Designing a nanobody against a Spirochaetota GerMN domain

How does a binder grip a surface made largely of polar side chains and loop backbone, where each hydrogen bond must compete with water? This site on a GerMN domain-containing protein from Spirochaetota poses that problem, with nonpolar and aromatic groups scattered among asparagines, a glutamine and an aspartate.

Target sequence: MKIYLSKFDENSGLSLISTYRVLNLGDAPLTSTISALLKGPTSEEQNNDIITNVPGNTFLRSIYVKEGVAYIDLSENFENNPYGRESTVLQLKQIVYTATEFSSVKAVQFLINGKIKAYIGGDGVIISKPLKRNDFS

Starting nanobody: EVQLVESGGGVVQPGGSLRLSCVASRIISRLGYIAWYRQTPGNQRDWLATIRFNDHTSYADSVKGRFTVSRDNAKNTVYLQMNSLRPEDTALYYCRDMLYGYWGQGTLVTVSS

The structures here are modeled, so every effect on binding is a prediction and none is a measurement. Numbering is sequential along each chain, without an antibody scheme. Each mutant is made from the best design so far, called the template.

1. Binder Y100, in CDR3, rests against target Y83. Does predicted binding survive Y100K intact? Yes, and it improves, so this mutant becomes the template. The lysine only grazes target F8. Elsewhere, binder R52 trades packing on target T52 for a hydrogen bond to the target V54 backbone, while binder F53 leaves target N81 and bonds through its own backbone to target Y83. The benefit may come from these indirect adjustments.

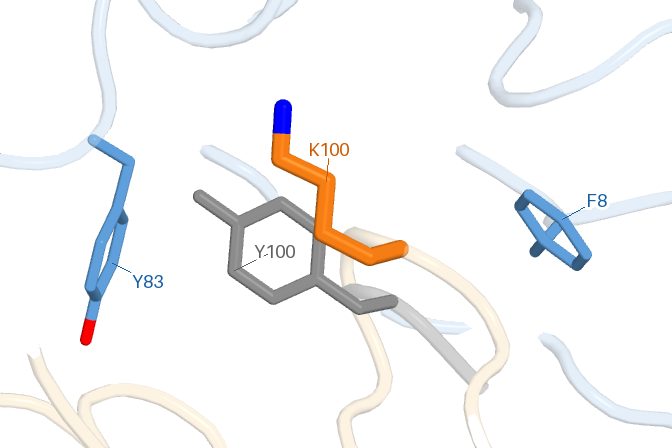
Y100K beside target F8 and Y83, with the old side chain gray, the new one orange and target residues blue. Only one of the repeated predictions is pictured each time, with dashes for its possible hydrogen bonds; the description keeps to bonds found in a majority of the models.

2. Binder Y33, in CDR1, packs against target I51 and Y83 and hydrogen-bonds to the target T52 backbone. Would you keep Y33K or drop it? Drop it; predicted binding suffers badly. No reliable pose emerges. A flexible, charged chain probably cannot replace a ring that both packs and positions a hydroxyl.

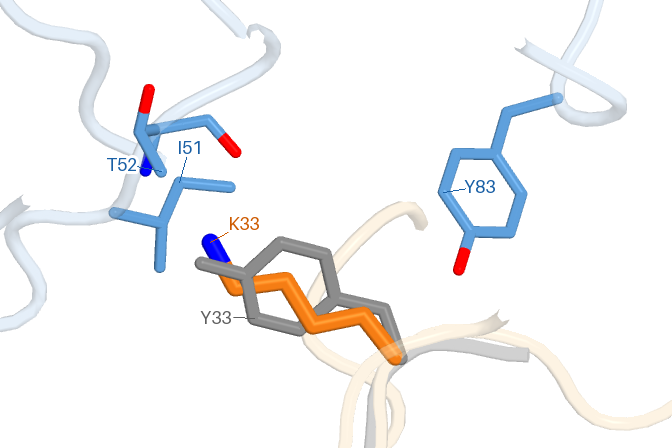
Y33K laid onto the template's pose, with target I51, T52 and Y83.

3. Y33T puts a smaller hydroxyl-bearing residue in place of the same tyrosine, beside target I51, T52 and Y83. Is this mutant predicted to bind more tightly than the template? No, far less tightly, and its placement is uncertain. Threonine is likely too short to make the tyrosine's contacts.

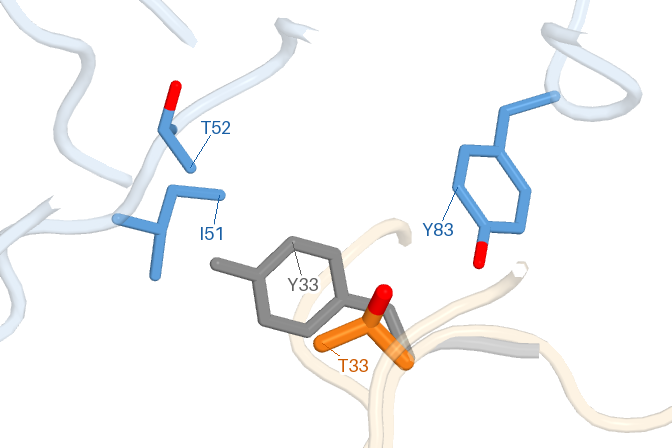
Y33T laid onto the template's pose, with target I51, T52 and Y83.

4. Binder F53, in CDR2, lies against target P82 and Y83, and its backbone hydrogen-bonds to the latter. What is the net effect of F53I? A net gain in predicted binding, making this the new template. Isoleucine keeps the same contacts, so they do not explain the gain, but an aromatic ring appears unnecessary here.

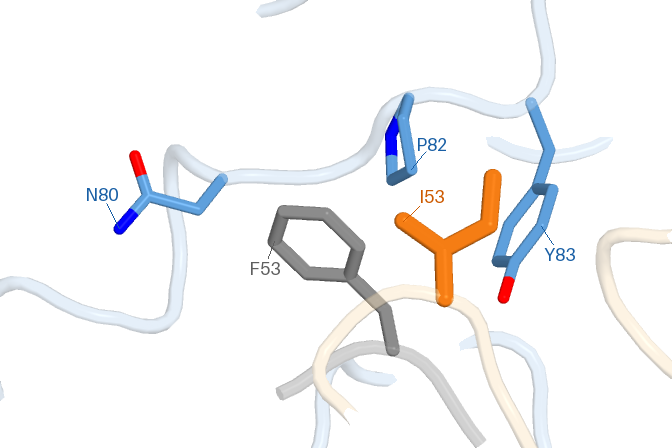
F53I with target N80, P82 and Y83.

5. Binder G32, in CDR1, makes a backbone hydrogen bond to target Y83. Should we expect G32N to leave binding intact, or change it? Expect a large change for the worse. The complex has no dependable model. Asparagine may disturb the loop or leave its amide without a partner, though no contacts are available to confirm either.

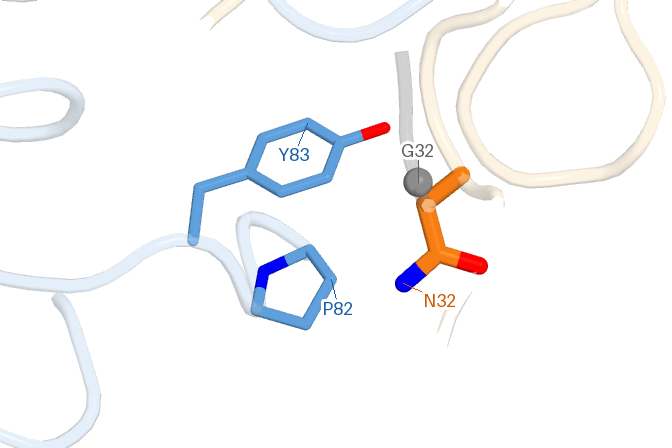
G32N with target P82 and Y83.

6. The next mutant combines I28P, L31Q and G32L in CDR1 with I53Q. Binder I28 and L31 have no steady target contact, G32 and I53 bond through their backbones to target Y83, and I53 also packs against target P82 and Y83. Does it retain, exceed or fall short of the template's predicted binding? It exceeds it, and all four substitutions carry forward. Binder P28 still has no steady contact, Q31 meets target P82 and Y83, and L32 keeps the backbone bond, so glycine is not indispensable there. Binder Q53 spreads across target P55, N81, P82 and Y83, hydrogen-bonding to N81. Binder R52 regains target T52, and binder N54 engages target N77 and the G56 backbone. Glutamine plausibly suits this partly polar patch, but no single substitution can be credited.

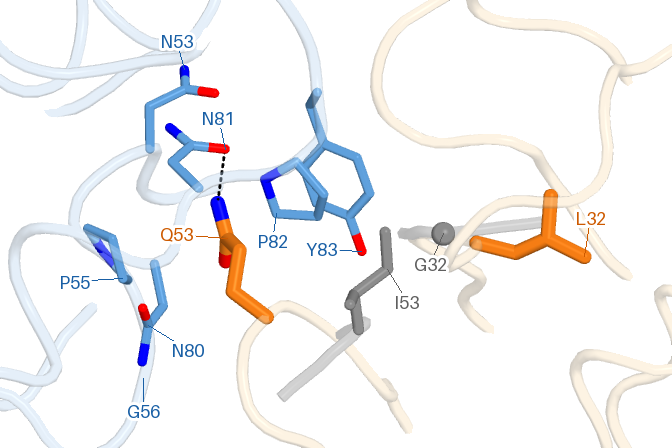
I53Q and G32L, with the old binder laid onto the new pose, near target P55, N81, P82 and Y83.

7. Binder Y33 still touches target I51, Y83 and the T52 backbone. Does modeled binding survive Y33Q intact? No, it weakens sharply, leaving no trustworthy pose. Glutamine can form hydrogen bonds but presumably lacks the ring's broad packing face.

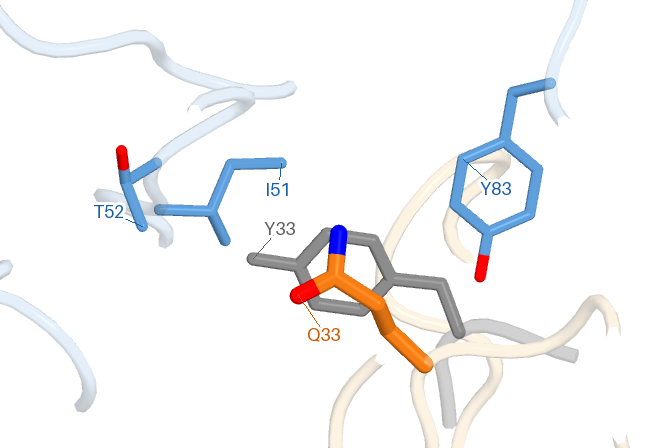
Y33Q with target I51, T52 and Y83.

8. Binder T50 hydrogen-bonds to target Q46, and binder Q53 to target N81, while binder Y59 and G101 brush target S43 and F8, respectively. Would you keep a mutant with T50A, Q53L and Y59T in CDR2 and G101R in CDR3? Drop it; predicted binding suffers greatly. Its pose is unresolved. Removing side-chain hydrogen bonds at binder positions 50 and 53 may contribute, but the four effects cannot be separated.

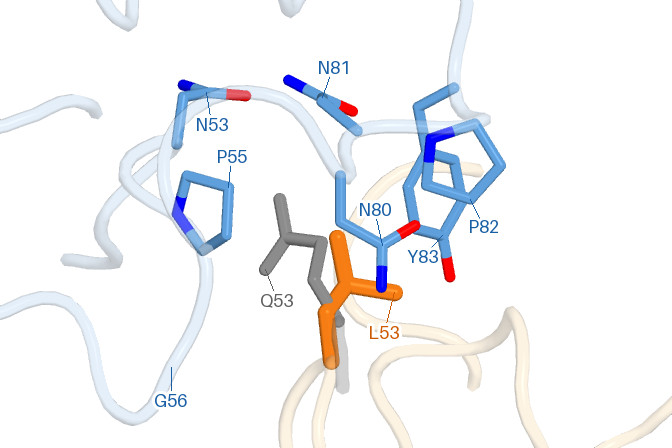
Q53L with target P55, N81, P82 and Y83.

9. Binder R52 contacts target T52 and the V54 backbone, binder Q53 covers the patch around target N81, binder Y59 skims target S43, and binder R96, in CDR3, forms a salt bridge with target D49. Do R52I, Q53V, Y59S and R96F together give tighter predicted binding than the template's? No, far weaker, with no convincing placement. Losing both arginines is a plausible cause, although this mutant isolates neither.

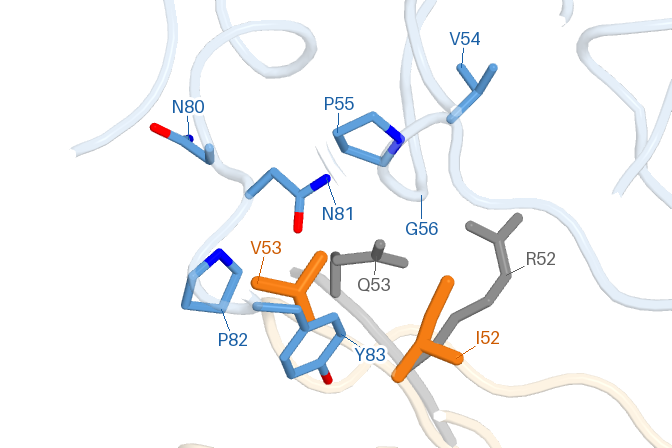
Q53V and R52I laid onto the template's pose, near target V54, P55, N81 and Y83.

10. Binder R52, in CDR2, lies along target T52 and hydrogen-bonds to the target V54 backbone. What is the net effect of R52N alone? A large net loss in computed binding, and no clear pose. Asparagine probably lacks the reach to pack and bond as arginine does.

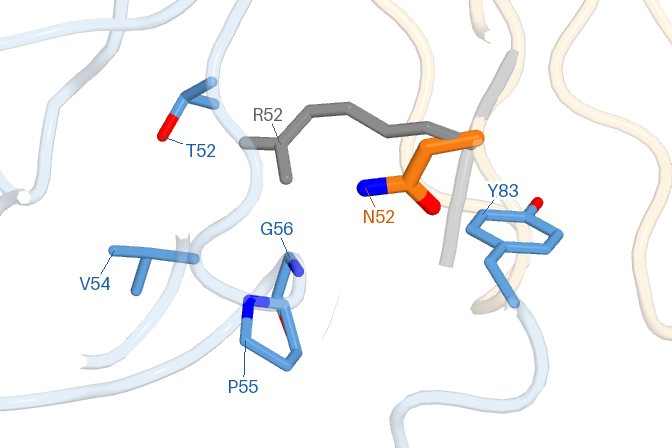
R52N laid onto the template's pose, near target T52, V54 and P55.

11. Y33T returns on the current template, again replacing the ring that meets target I51, T52 and Y83. Should we expect binding to stay intact or change? It is predicted to change greatly for the worse, again without a settled pose. The substitutions adopted since mutant 3 apparently cannot compensate for the missing tyrosine.

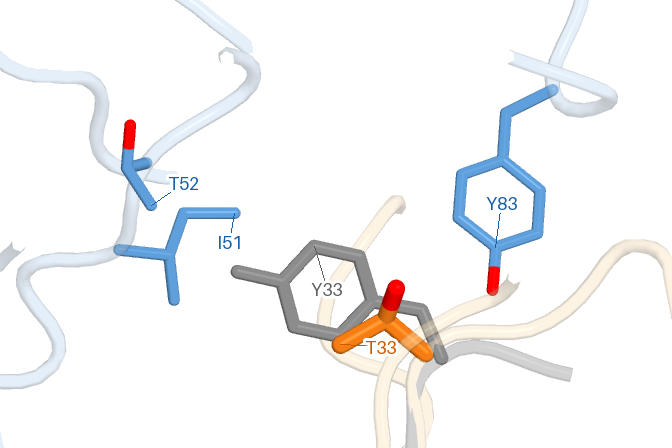
Y33T overlaid on the template's pose, with target I51, T52 and Y83.

12. Binder Y33 and L99 both lean on target Y83, binder T50 bonds to target Q46, and binder K100 grazes target F8. Does a mutant with Y33F, T50P, L99R and K100F retain, exceed or fall short of the template's predicted binding? It falls far short and cannot be placed reliably. Lost hydroxyls, a constraining proline or a charge at a packing position could each be responsible.

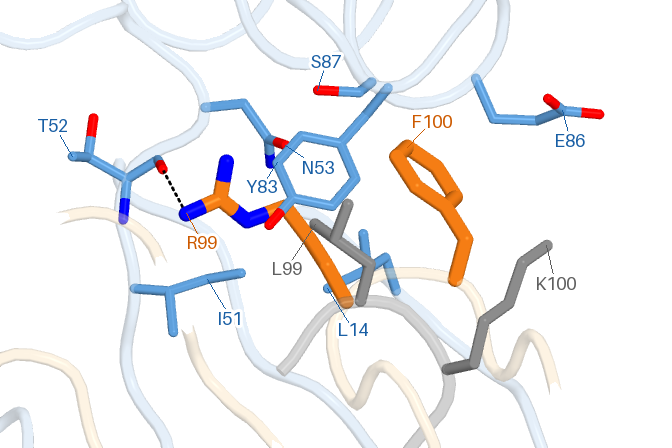
L99R and K100F near target L14, I51, Y83 and S87.

13. Binder T50 offers a hydrogen bond to Q46, on a target helix. Does predicted binding survive T50E intact? No, it weakens severely. Glutamate still bonds to target Q46, and binder H56 gains a bond to target N57. However, binder L32 loses its bond to target Y83, and binder Y33 loses target I51 and the T52 backbone. The longer, charged side chain seems to preserve its own contact at the expense of CDR1.

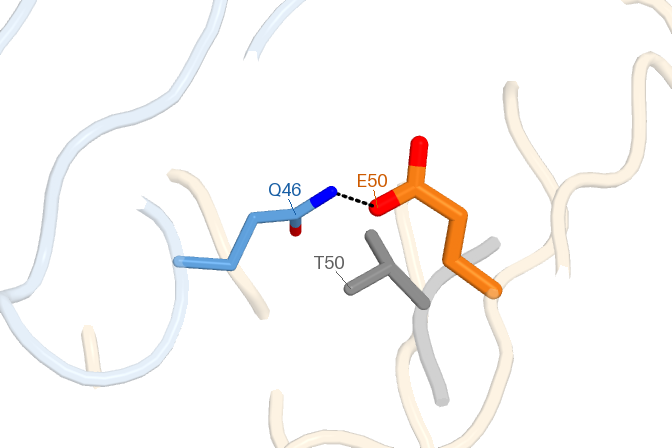
T50E with target Q46.

14. Binder Y33 and R52 bond to the target backbone at T52 and V54, binder L99 rests on target Y83, and binder G101 just reaches target F8. Would you keep the combination of Y33F, R52L, L99T and G101A? Drop it; modeled binding suffers heavily, and no credible pose remains. Neither new side chain at binder positions 33 and 52 can make those bonds, which may matter, though the cause is not isolated.

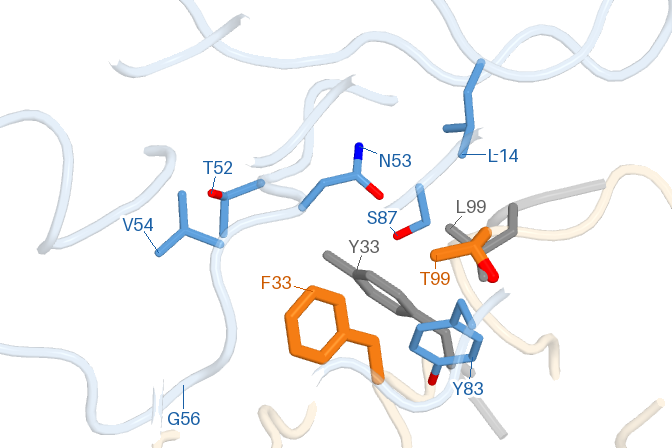
L99T and Y33F near target L14, T52, V54 and Y83.

15. Y33L puts a purely nonpolar side chain where the binder's tyrosine meets target I51, Y83 and the T52 backbone. Is it expected to bind more tightly than the template? No, much less tightly, with its position in doubt. Hydrophobicity alone seems insufficient, as leucine supplies neither a flat ring nor a hydroxyl.

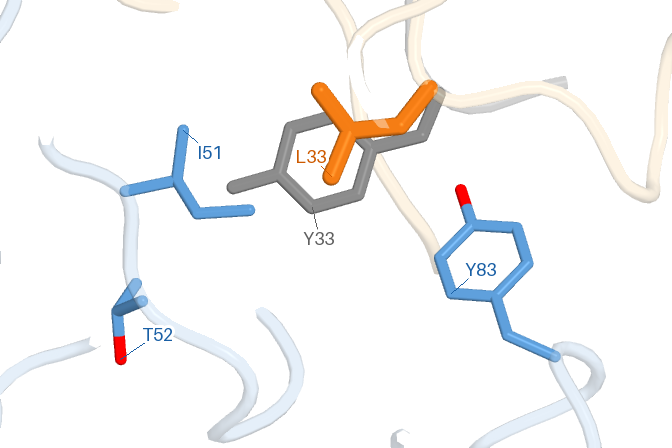
Y33L with target I51, T52 and Y83.

16. Binder Q31 sits against target P82 and Y83. What is the net effect of Q31V? Essentially none on predicted binding, so the template stays. Valine touches the same residues, suggesting that this contact does not depend on glutamine's amide.

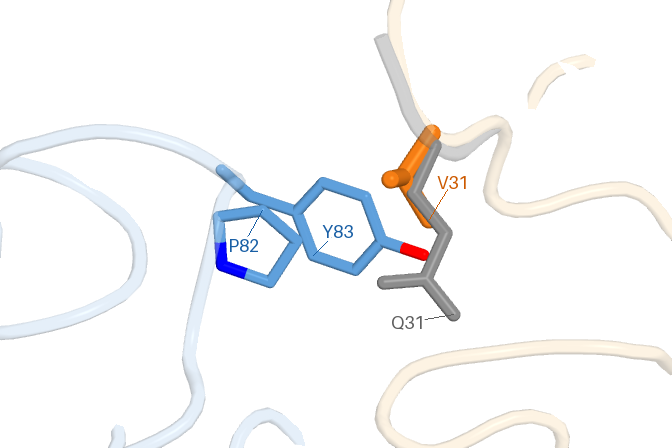
Q31V with target P82 and Y83.

The best design is mutant 6, which differs from the start by I28P, L31Q, G32L, F53Q and Y100K. It is predicted to bind far better than the starting nanobody, and its interface is modeled with confidence.

Final nanobody: EVQLVESGGGVVQPGGSLRLSCVASRIPSRQLYIAWYRQTPGNQRDWLATIRQNDHTSYADSVKGRFTVSRDNAKNTVYLQMNSLRPEDTALYYCRDMLKGYWGQGTLVTVSS

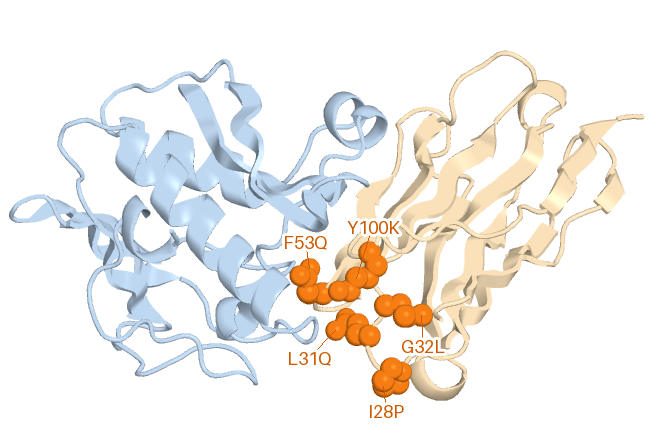
The final complex, with the target pale blue, the binder pale orange and side chains that differ from the start as orange spheres.

What does this target want from a binder? The predictions favor side chains that pack against its loops while hydrogen-bonding to their backbone. The clearest are binder Y33, against target I51, T52 and Y83, and binder R52, reaching target T52 and V54. At binder position 50, they favor small, neutral threonine over glutamate opposite target Q46.

Around target P82 and Y83 there is more latitude. Binder position 31 accepts glutamine or valine, and position 53 does better with isoleucine than phenylalanine, while Q53 and L32 are supported only as part of a combination. The best model also keeps binder R96 paired with target D49, binder L99 against target Y83 and binder framework W47 on the helix bearing target Q46, though none is tested alone. Lysine is favored over tyrosine at binder position 100. The predictions argue against replacing binder Y33, shortening R52, or introducing glutamate at 50 or asparagine at 32.